The starting design was an antibody Fv modelled against a segment of a rosid protein, the chloroplastic-like short-chain dehydrogenase TIC 32. It sat across a helix of the target and the loop and strand that follow it.

Target sequence: EVTQGIDGTGFTAIVTGASSGIGAETTRVLALRGVHVIMAVRNVDAGRSVKEAILKELPSAKIDVMELDLSSMASVRKFVLDYQSSALPLNLLM

Starting design: VH: QVQLPESGPRLVKPSETLSLTCSVSGELIATSKVPYTWIRQHPGKGLEWIGNINSSGTTSYSPSLKTRLTISIDTSKNQFYLRLNSATAADTAVYYCARDSLLPVDDDLETLRVGVWGQGTTVTVSS VL: DIVMTQSPLSLPVTPGEPASISCRSSQSDPLAALFAQYDWYLQKPGQSPQLLIYLESIRASGVPDRFSGSGSGTYFTLKISRVEAEDVGVYYCMQDFLGPYTFGQGTKVEIK

Here is the predicted structure of the unmutated complex.
């Protein structure tokens, strides 16, 4: 109940490493507060599995999965291009 | 060739709403893969990003303007709009609409950079 | 909230001589720095800004090769190897961070 009264509606966050244990929990908590979470992950299938598990418990959560390999400049540039094209705001980068 | 003429009132009274239109020609907003942007330039000062919008109506706003700012599109008129509520003298500027272009980085990569600018329209906020 | 700081703010030049403008970003987060992209714009007198250099070092189409850009981390430079009279105007560096643009204050280049 500590998250009651906190409203993240209209906020967008990028969570890197979002398919890991810490990243997955960060995604769940932000989504619970109404934040639109972009899960930036190296393994998209793993990210989608985490997304599906969260949606099972939080059906109204706003979560998207995007591929990101922080060790690849090509991957980073592709991610930036896709994000720019979406015109999504950014309020939090984790 | 894409063109982005700005239009709207050149004089706005304090506390009123500043409203501008960007008329897009040479492409359709409805099918565009790139966002459209408002940028302003204060007298004798530099450039300031206001915000952008994509063809789906998704927007991103400058934090300093967000509470007063609305950017919208009308795909049937091929236009996008700026509304800035509660205008003050600090809003006096040249207002540009702009559009990103896909530019090459290497064989397989592209990036979005501001490639097309309107000619700008001066808006003065004064009694 | 980041700030782009240009130096110098005024640059009188003699045609035929080199010129250099520097820019520094206040961006301090290593993760955010991976997403930040840096450009140079030129606004000639009475004109809209035009893209000169993107991604620190890539010349936009039609930009003469006397213009070059370089950078490392949060510090980058624009160089003009031999200034020409048509190069006068205000030069802006810009950080693009996933869509929002942050411009420097501008450097006015003029013939002395």
């Amino acid at each position: 109940e500590v998250t009651q009264g906190i409203d993240g509606t209209g906020f967008t966050a990028i969570v890197t490493g979002a398919s890991s244990g810490i990243g997955a929990e960060t995604t769940r908590v932000l989504a619970l507060r109404g934040v639109h979470v972009i899960m930036a992950v190296r393994n998209v299938d793993a990210g989608r599995s985490v997304k599906e598990a969260i949606l099972k418990e939080l059906p109204s959560a706003k979560i998207d999965v995007m591929e990101l390999d922080l060790s690849s400049m090509a991957s980073v540039r592709k991610f930036v291009l896709d994000y720019q094209s979406s015109a999504l705001p950014l309020n939090l980068l984790m | 060739q894409v063109q982005l003429p700005e239009s709207g009132p050149r004089l706005v009274k304090p506390s009123e709403t500043l409203s501008l239109t960007c008329s897009v020609s040479g492409e359709l907003i409805a099918t565009s893969k790139v966002p459209y942007t408002w940028i302003r330039q204060h007298p004798g000062k530099g450039l300031e990003w206001i915000g952008n919008i994509n063809s789906s109506g998704t927007t991103s706003y400058s934090p300093s303007l967000k509470t007063r700012l609305t950017i919208s599109i009308d795909t049937s008129k091929n236009q996008f709009y700026l509304r800035l509520n509660s205008a003050t003298a600090a809003d006096t500027a040249v207002y540009y609409c702009a559009r990103d272009s896909l530019l090459p980085v290497d064989d397989d990569l592209e990036t979005l950079r501001v490639g097309v600018w309107g000619q700008g329209t001066t808006v003065t906020v004064s009694s | 909230d980041i700030v782009m700081t240009q130096s110098p703010l005024s640059l009188p030049v003699t045609p035929g001589e080199p010129a250099s403008i520097s820019c520094r970003s206040s961006q301090s987060d290593p993760l955010a720095a991976l997403f930040a992209q840096y450009d140079w714009y030129l606004q000639k007198p009475g004109q809209s800004p035009q893209l000169l250099i993107y991604l620190e070092s890539i010349r936009a189409s039609g930009v003469p090769d006397r213009f070059s850009g370089s950078g490392s981390g949060t510090y980058f430079t624009l160089k003009i190897s031999r200034v020409e009279a048509e190069d006068v105007g205000v030069y802006y560096c810009m950080q693009d961070f996933l869509g929002p643009y942050t411009f420097g204050q501008g450097t006015k280049v003029e013939i002395k």

Every structure here was computed, and every effect rests on a prediction of the interface, with nothing measured. Residues are numbered sequentially along each chain, without an antibody numbering scheme.

Light-chain Phe35 lay in a hydrophobic patch formed by target Leu68, Val76, Phe79, Val80 and Leu93, with light-chain Leu31 alongside. Light-chain Asp96 hydrogen-bonded to target Gln84, while light-chain Phe97 and Leu98 covered more nonpolar surface. Heavy-chain Val105, Leu109 and Leu112 lined the helix, and heavy-chain Asn54, Thr58 and Ser60 met the stretch from target Ser86 to Pro89.

The first step changed light-chain Phe97 to Val, and predicted binding was essentially unchanged. In CDR-L3, the phenyl ring had rested on target Leu90, which the smaller valine only grazed. Light-chain Leu98 picked up that leucine and light-chain Leu31 reached target Met94, possibly making up the difference. The starting design was kept.

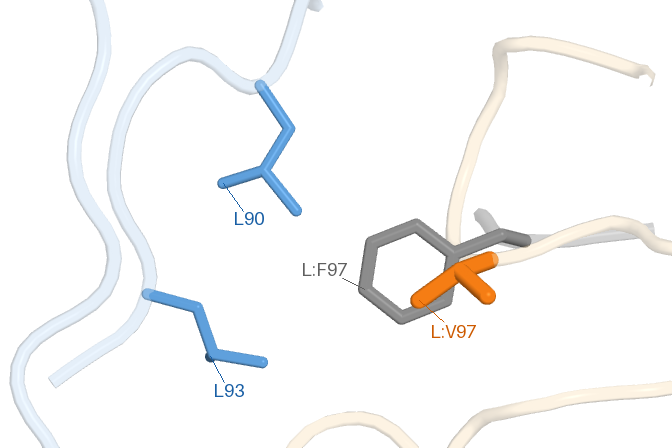
Light-chain Phe97 to Val beside target Leu90 and Leu93, with the old side chain gray, the new one orange and target residues blue. In every panel, a dashed line is a polar contact in that particular model; a bond that most other predictions lack is treated as absent in the text.

Heavy-chain Thr58 to Ala, together with light-chain Phe97 to Lys, greatly reduced predicted binding. Alanine gave up the threonine's CDR-H2 packing against target Ala87 and Leu88, and lysine hardly reached target Leu90. Heavy-chain Asn54 also lost its hydrogen bond to the backbone of target Ser86. Either a looser hold on the loop or a charge beside nonpolar surface could have been responsible.

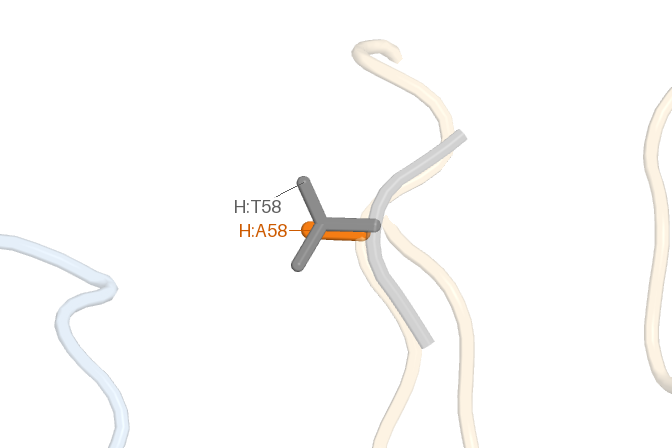
Heavy-chain Thr58 to Ala, with the old binder laid onto the new pose and no target residue near enough to draw.

Predicted binding was reduced when heavy-chain Leu112 was changed to Phe. This CDR-H3 leucine had fitted against target Leu81, Gln84 and Ser85, whereas phenylalanine found no stable contact. Heavy-chain Asn54 and Thr58 lost contacts too, suggesting that the larger, flat side chain disturbed how the heavy chain was seated.

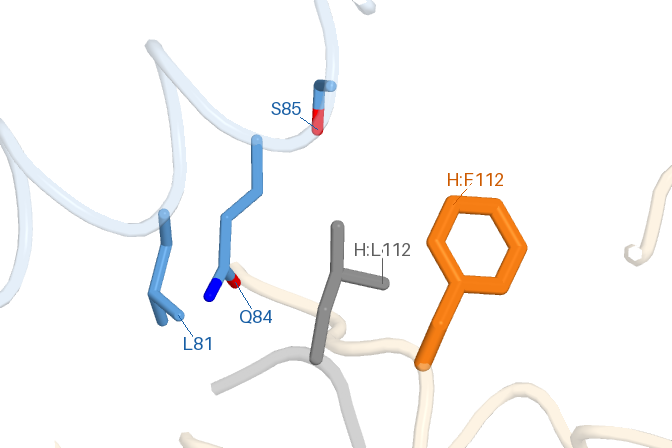
Heavy-chain Leu112 to Phe, with target Leu81, Gln84 and Ser85.

Changing heavy-chain Ser60 to Gly reduced predicted binding. Serine had leaned on target Pro89, while glycine merely brushed target Ala87. Removing the side chain probably cost useful packing against the loop, and may also have made CDR-H2 more flexible.

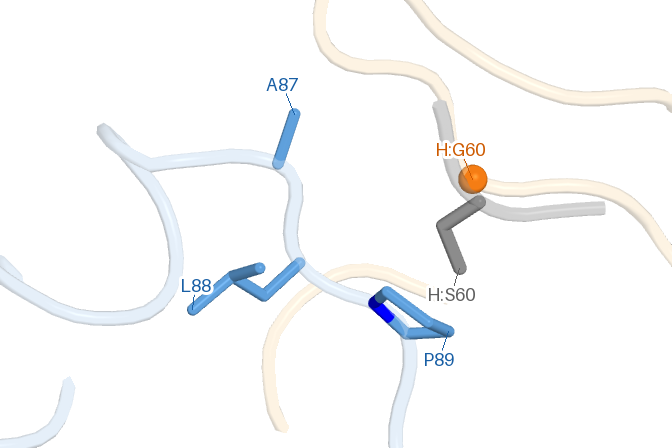
Heavy-chain Ser60 to Gly, with target Ala87, Leu88 and Pro89.

The next step, light-chain Leu98 to Trp, sharply reduced predicted binding. Leucine had lain against target Val80 and Tyr83 on the helix. Tryptophan went instead to target Leu90 and Leu93, and light-chain Phe97 took over the helix contacts. The indole may have been too bulky for the leucine's place, forcing a less favorable arrangement of CDR-L3.

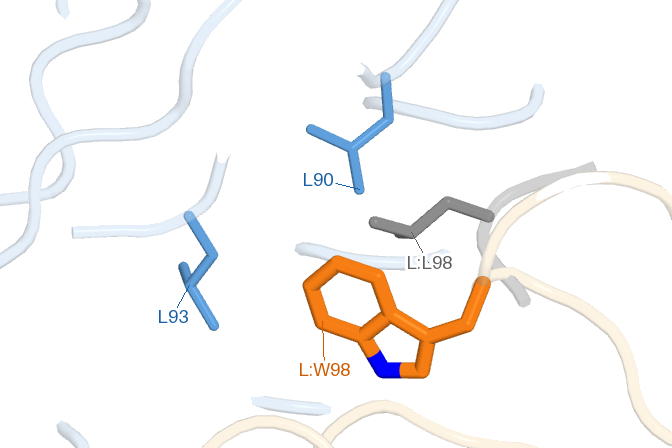
Light-chain Leu98 to Trp near target Leu90 and Leu93, with the old binder laid onto the new pose.

With heavy-chain Leu112 to Val and light-chain Gln37 to Arg, predicted binding was greatly reduced. The leucine had been seated on the target helix, and the CDR-L1 glutamine had skimmed target Arg77, Val80 and Gln84. The variant could not be placed reliably, so its contacts are unknown. Valine's shorter reach and a new positive charge near target Arg77 are both plausible causes.

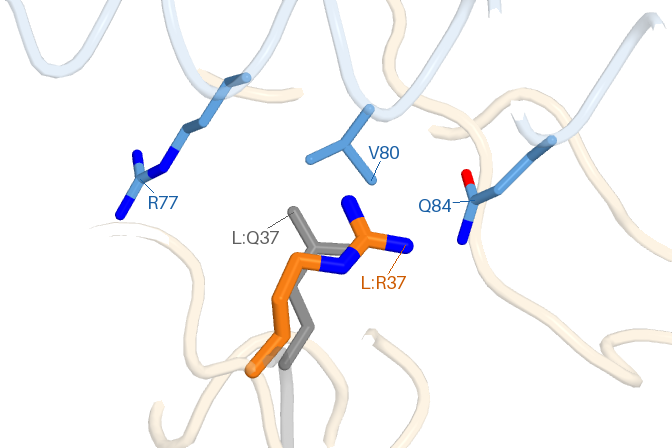
Light-chain Gln37 to Arg near target Arg77, Val80 and Gln84, with the variant laid onto the earlier design's pose.

Light-chain Phe35 to Thr reduced predicted binding by a wide margin. From CDR-L1, the ring had spanned the hydrophobic patch between target Leu68, the helix and target Leu93. With threonine, no dependable binding arrangement emerged. A small polar side chain presumably could not cover this surface, which points to the phenylalanine as an anchor.

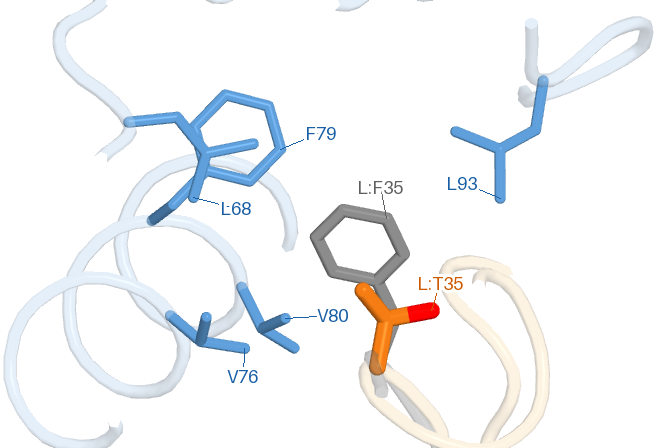
Light-chain Phe35 to Thr, with target Leu68, Val76, Phe79, Val80 and Leu93.

Two neighboring mutations, heavy-chain Thr58 to Tyr and Thr59 to Leu, together reduced predicted binding. Tyrosine kept contact with target Ala87 but let go of Leu88, and leucine lost its predecessor's faint contact with target Ala87 and Pro89. The hydrogen bond from heavy-chain Asn54 to target Ser86 also disappeared. The added bulk may have fitted the loop poorly, though neither mutation was tested alone.

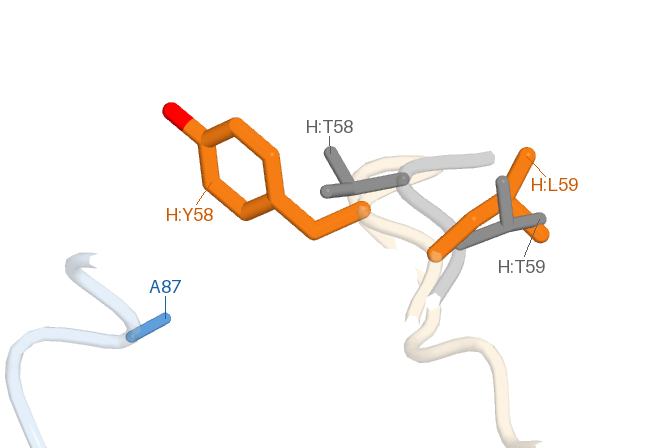
Heavy-chain Thr58 to Tyr and Thr59 to Leu near target Ala87, with the old binder laid onto the new pose.

Heavy-chain Asp100 to Leu improved predicted binding. Neither residue at this CDR-H3 position made lasting contact with the target, so the effect was probably indirect, perhaps through a change in how the binder's loops packed once the charge was gone. Heavy-chain Ser60 gained a hydrogen bond to the backbone of target Ala87, light-chain Gln37 gained one to target Gln84, and light-chain Phe35 reached target Leu70. Some packing was lost, including that of light-chain Leu98 on target Val80 and Tyr83. This variant became the best design so far.

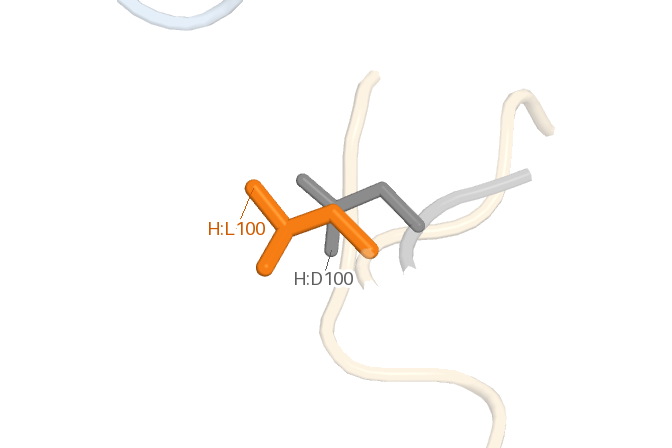
Heavy-chain Asp100 to Leu, with no target residue near enough to draw.

On that background, heavy-chain Leu109 to Glu and light-chain Leu34 to Gln improved predicted binding. In CDR-H3, leucine's contact with target Ala74 gave way to a glutamate that lay against target Arg77 and formed a salt bridge with it. In CDR-L1, a leucine that had only grazed target Leu70, Met73 and Val76 became a glutamine hydrogen-bonded to the backbone of Leu70. Target Gln84 gained a hydrogen bond with the backbone of heavy-chain Leu112 and lost the one with light-chain Gln37. Both new side chains had suitable polar partners, but this step could not divide the credit. Both were carried forward.

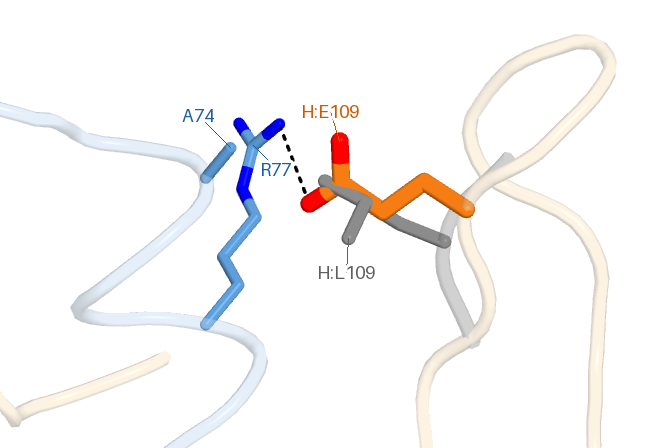
Heavy-chain Leu109 to Glu, with target Ala74 and Arg77.

When light-chain Pro100 was changed to Gln, predicted binding was improved. Proline had made no consistent contact from this CDR-L3 position, whereas glutamine hydrogen-bonded to the backbone of target Leu90. Proline cannot donate a hydrogen bond, so the gain may have come from supplying a donor, from freeing the loop, or from both. The mutation joined the best design so far.

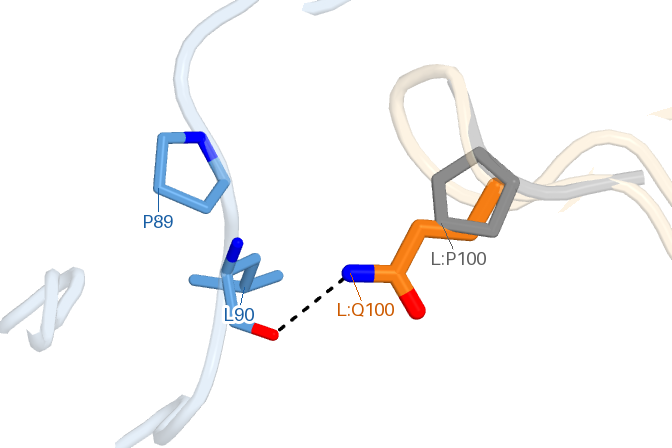
Light-chain Pro100 to Gln, with target Pro89 and Leu90.

Returning heavy-chain Glu109 to Leu left predicted binding about the same. The salt bridge to target Arg77 vanished, contact with target Ala74 came back, and heavy-chain Leu102 settled against target Leu81. The salt bridge therefore appeared dispensable, which suggests that light-chain Gln34 supplied most of the earlier paired gain. Glutamate was retained.

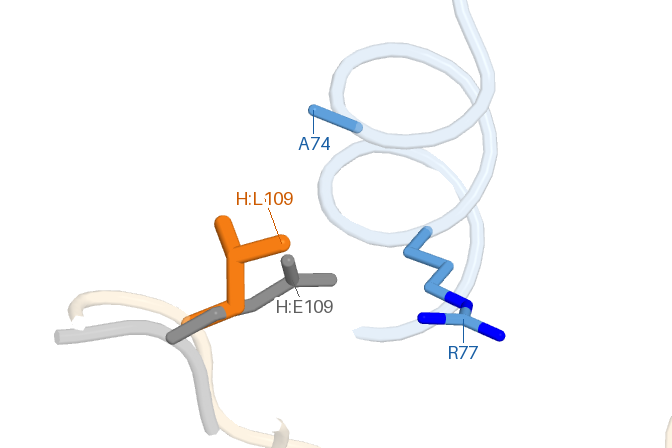
Heavy-chain Glu109 to Leu, with target Ala74 and Arg77.

After heavy-chain Arg113 to Tyr, predicted binding was effectively unchanged. The CDR-H3 arginine had only brushed target Gln84, and tyrosine held no regular contact. Around target Ala87, heavy-chain Pro35 gained packing while heavy-chain Thr58 and Ser60 lost their contacts. These and other shifts seem to have balanced out, and the mutation was not kept.

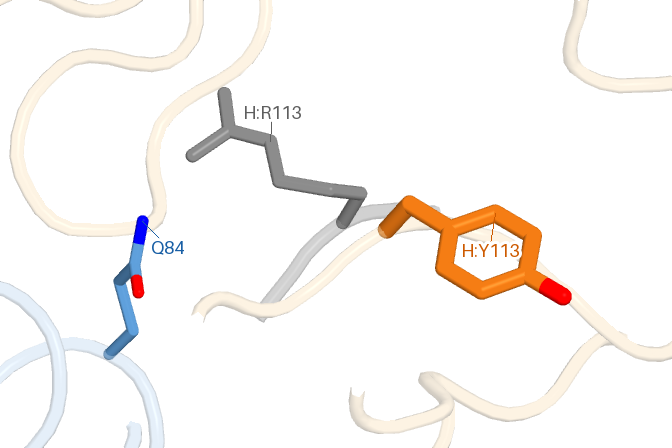
Heavy-chain Arg113 to Tyr, with target Gln84.

Heavy-chain Ser60 to Tyr made no appreciable difference to predicted binding. Serine had touched target Pro89 and hydrogen-bonded to the backbone of target Ala87. Tyrosine dropped that bond and spread across target Leu88, Pro89 and Leu90, while light-chain Gln100 lost its own bond to the loop. Broader packing apparently offset the missing hydrogen bonds. Serine stayed.

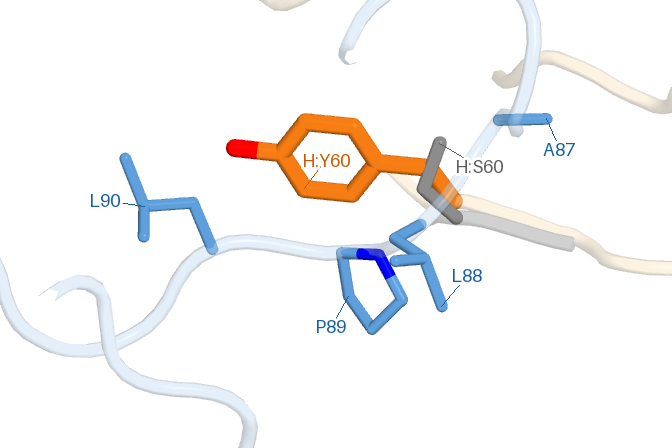
Heavy-chain Ser60 to Tyr, with target Ala87, Leu88, Pro89 and Leu90.

Exchanging heavy-chain Leu102 for Ile left predicted binding practically unchanged. This CDR-H3 leucine had made only glancing contact with target Leu81, and isoleucine made none that persisted. A conservative swap at the rim probably had little to disturb, and it was not adopted.

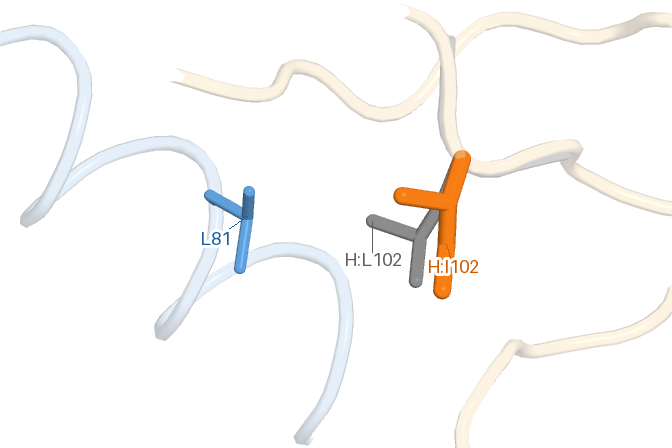
Heavy-chain Leu102 to Ile, with target Leu81.

A step combining heavy-chain Thr58 to Val and Leu102 to Val kept predicted binding at about the same level. Heavy-chain Val58 met target Ala87 and Leu88 as threonine had, suggesting that a small branched shape mattered more there than the hydroxyl. Heavy-chain Val102 lost only the marginal contact with target Leu81. Neither was carried forward.

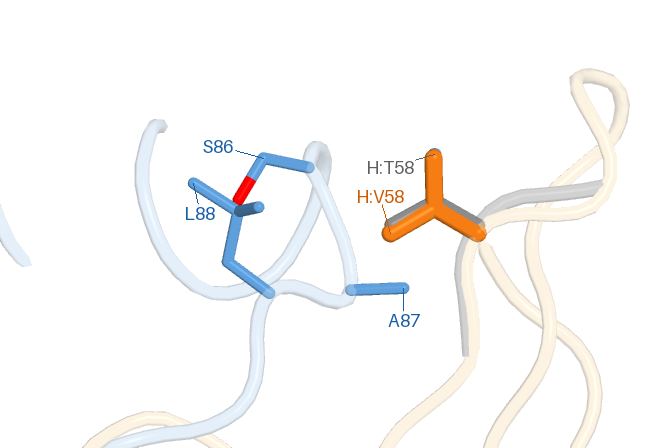
Heavy-chain Thr58 to Val, with target Ser86, Ala87 and Leu88.

With light-chain Ala32 to Leu and Gln100 to Arg, predicted binding was roughly unchanged. The CDR-L1 leucine pressed against target Leu93, which alanine had scarcely reached, but light-chain Phe97 lost that same residue and light-chain Leu31 lost target Thr16. Packing thus seems to have been merely redistributed. Arginine, also a hydrogen-bond donor, preserved the bond to the backbone of target Leu90. The best design so far stood.

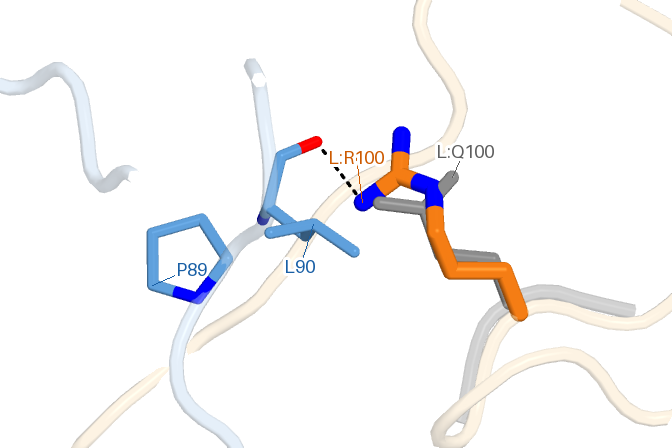
Light-chain Gln100 to Arg, with target Pro89 and Leu90.

Pairing heavy-chain Leu112 to Phe with light-chain Gly99 to Pro reduced predicted binding. Phenylalanine stayed against target Leu81, Gln84 and Ser85 but lacked the leucine's backbone hydrogen bond to Gln84. In CDR-L3, proline met target Pro89, where glycine had only skimmed target Gln84. Light-chain Phe35 lost target Val80, and light-chain Leu98 lost target Phe79. The phenylalanine had been unfavorable alone in the starting design and may have been so again, but a cost from the rigid proline cannot be excluded.

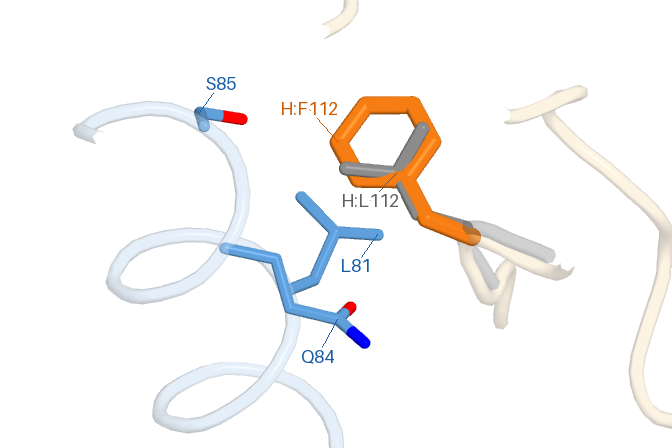
Heavy-chain Leu112 to Phe, with target Leu81, Gln84 and Ser85.

The best design overall carried heavy-chain Asp100 to Leu and Leu109 to Glu, with light-chain Leu34 to Gln and Pro100 to Gln. Its predicted binding was greatly improved over the start, and its interface was modelled with confidence.

Final design: VH: QVQLPESGPRLVKPSETLSLTCSVSGELIATSKVPYTWIRQHPGKGLEWIGNINSSGTTSYSPSLKTRLTISIDTSKNQFYLRLNSATAADTAVYYCARLSLLPVDDDEETLRVGVWGQGTTVTVSS VL: DIVMTQSPLSLPVTPGEPASISCRSSQSDPLAAQFAQYDWYLQKPGQSPQLLIYLESIRASGVPDRFSGSGSGTYFTLKISRVEAEDVGVYYCMQDFLGQYTFGQGTKVEIK

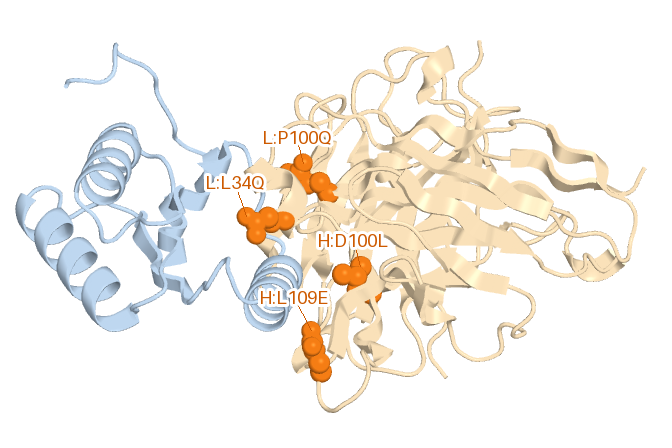
The whole final complex, with the target pale blue, the binder pale orange and side chains that differ from the start as orange spheres.

For this target, the predictions favored a hydrophobic center built around an aromatic ring at light-chain 35 and leucine at light-chain 98, with light-chain Leu31 alongside. Leucine at heavy-chain 112 suited the helix near target Gln84, a residue also held by light-chain Asp96, which was never varied. Against the target's loop, they favored a small branched residue at heavy-chain 58, threonine or valine, and a side chain able to reach target Pro89 at heavy-chain 60, serine or tyrosine.

Around that center, they favored polar side chains that could hydrogen-bond to the target backbone: glutamine at light-chain 34, and glutamine or arginine at light-chain 100. Leucine was preferred to aspartate at heavy-chain 100, despite its lack of steady target contact. Heavy-chain 102, 109 and 113 tolerated the alternatives tried, as light-chain 97 tolerated valine.

The changes to avoid, on these predictions, were a small polar residue at light-chain 35, a bulky aromatic at light-chain 98 or heavy-chain 112, and glycine at heavy-chain 60. Positive charge at light-chain 37 or 97, proline at light-chain 99, alanine or tyrosine at heavy-chain 58, leucine at heavy-chain 59 and valine at heavy-chain 112 also warranted caution, though each was seen only alongside another mutation.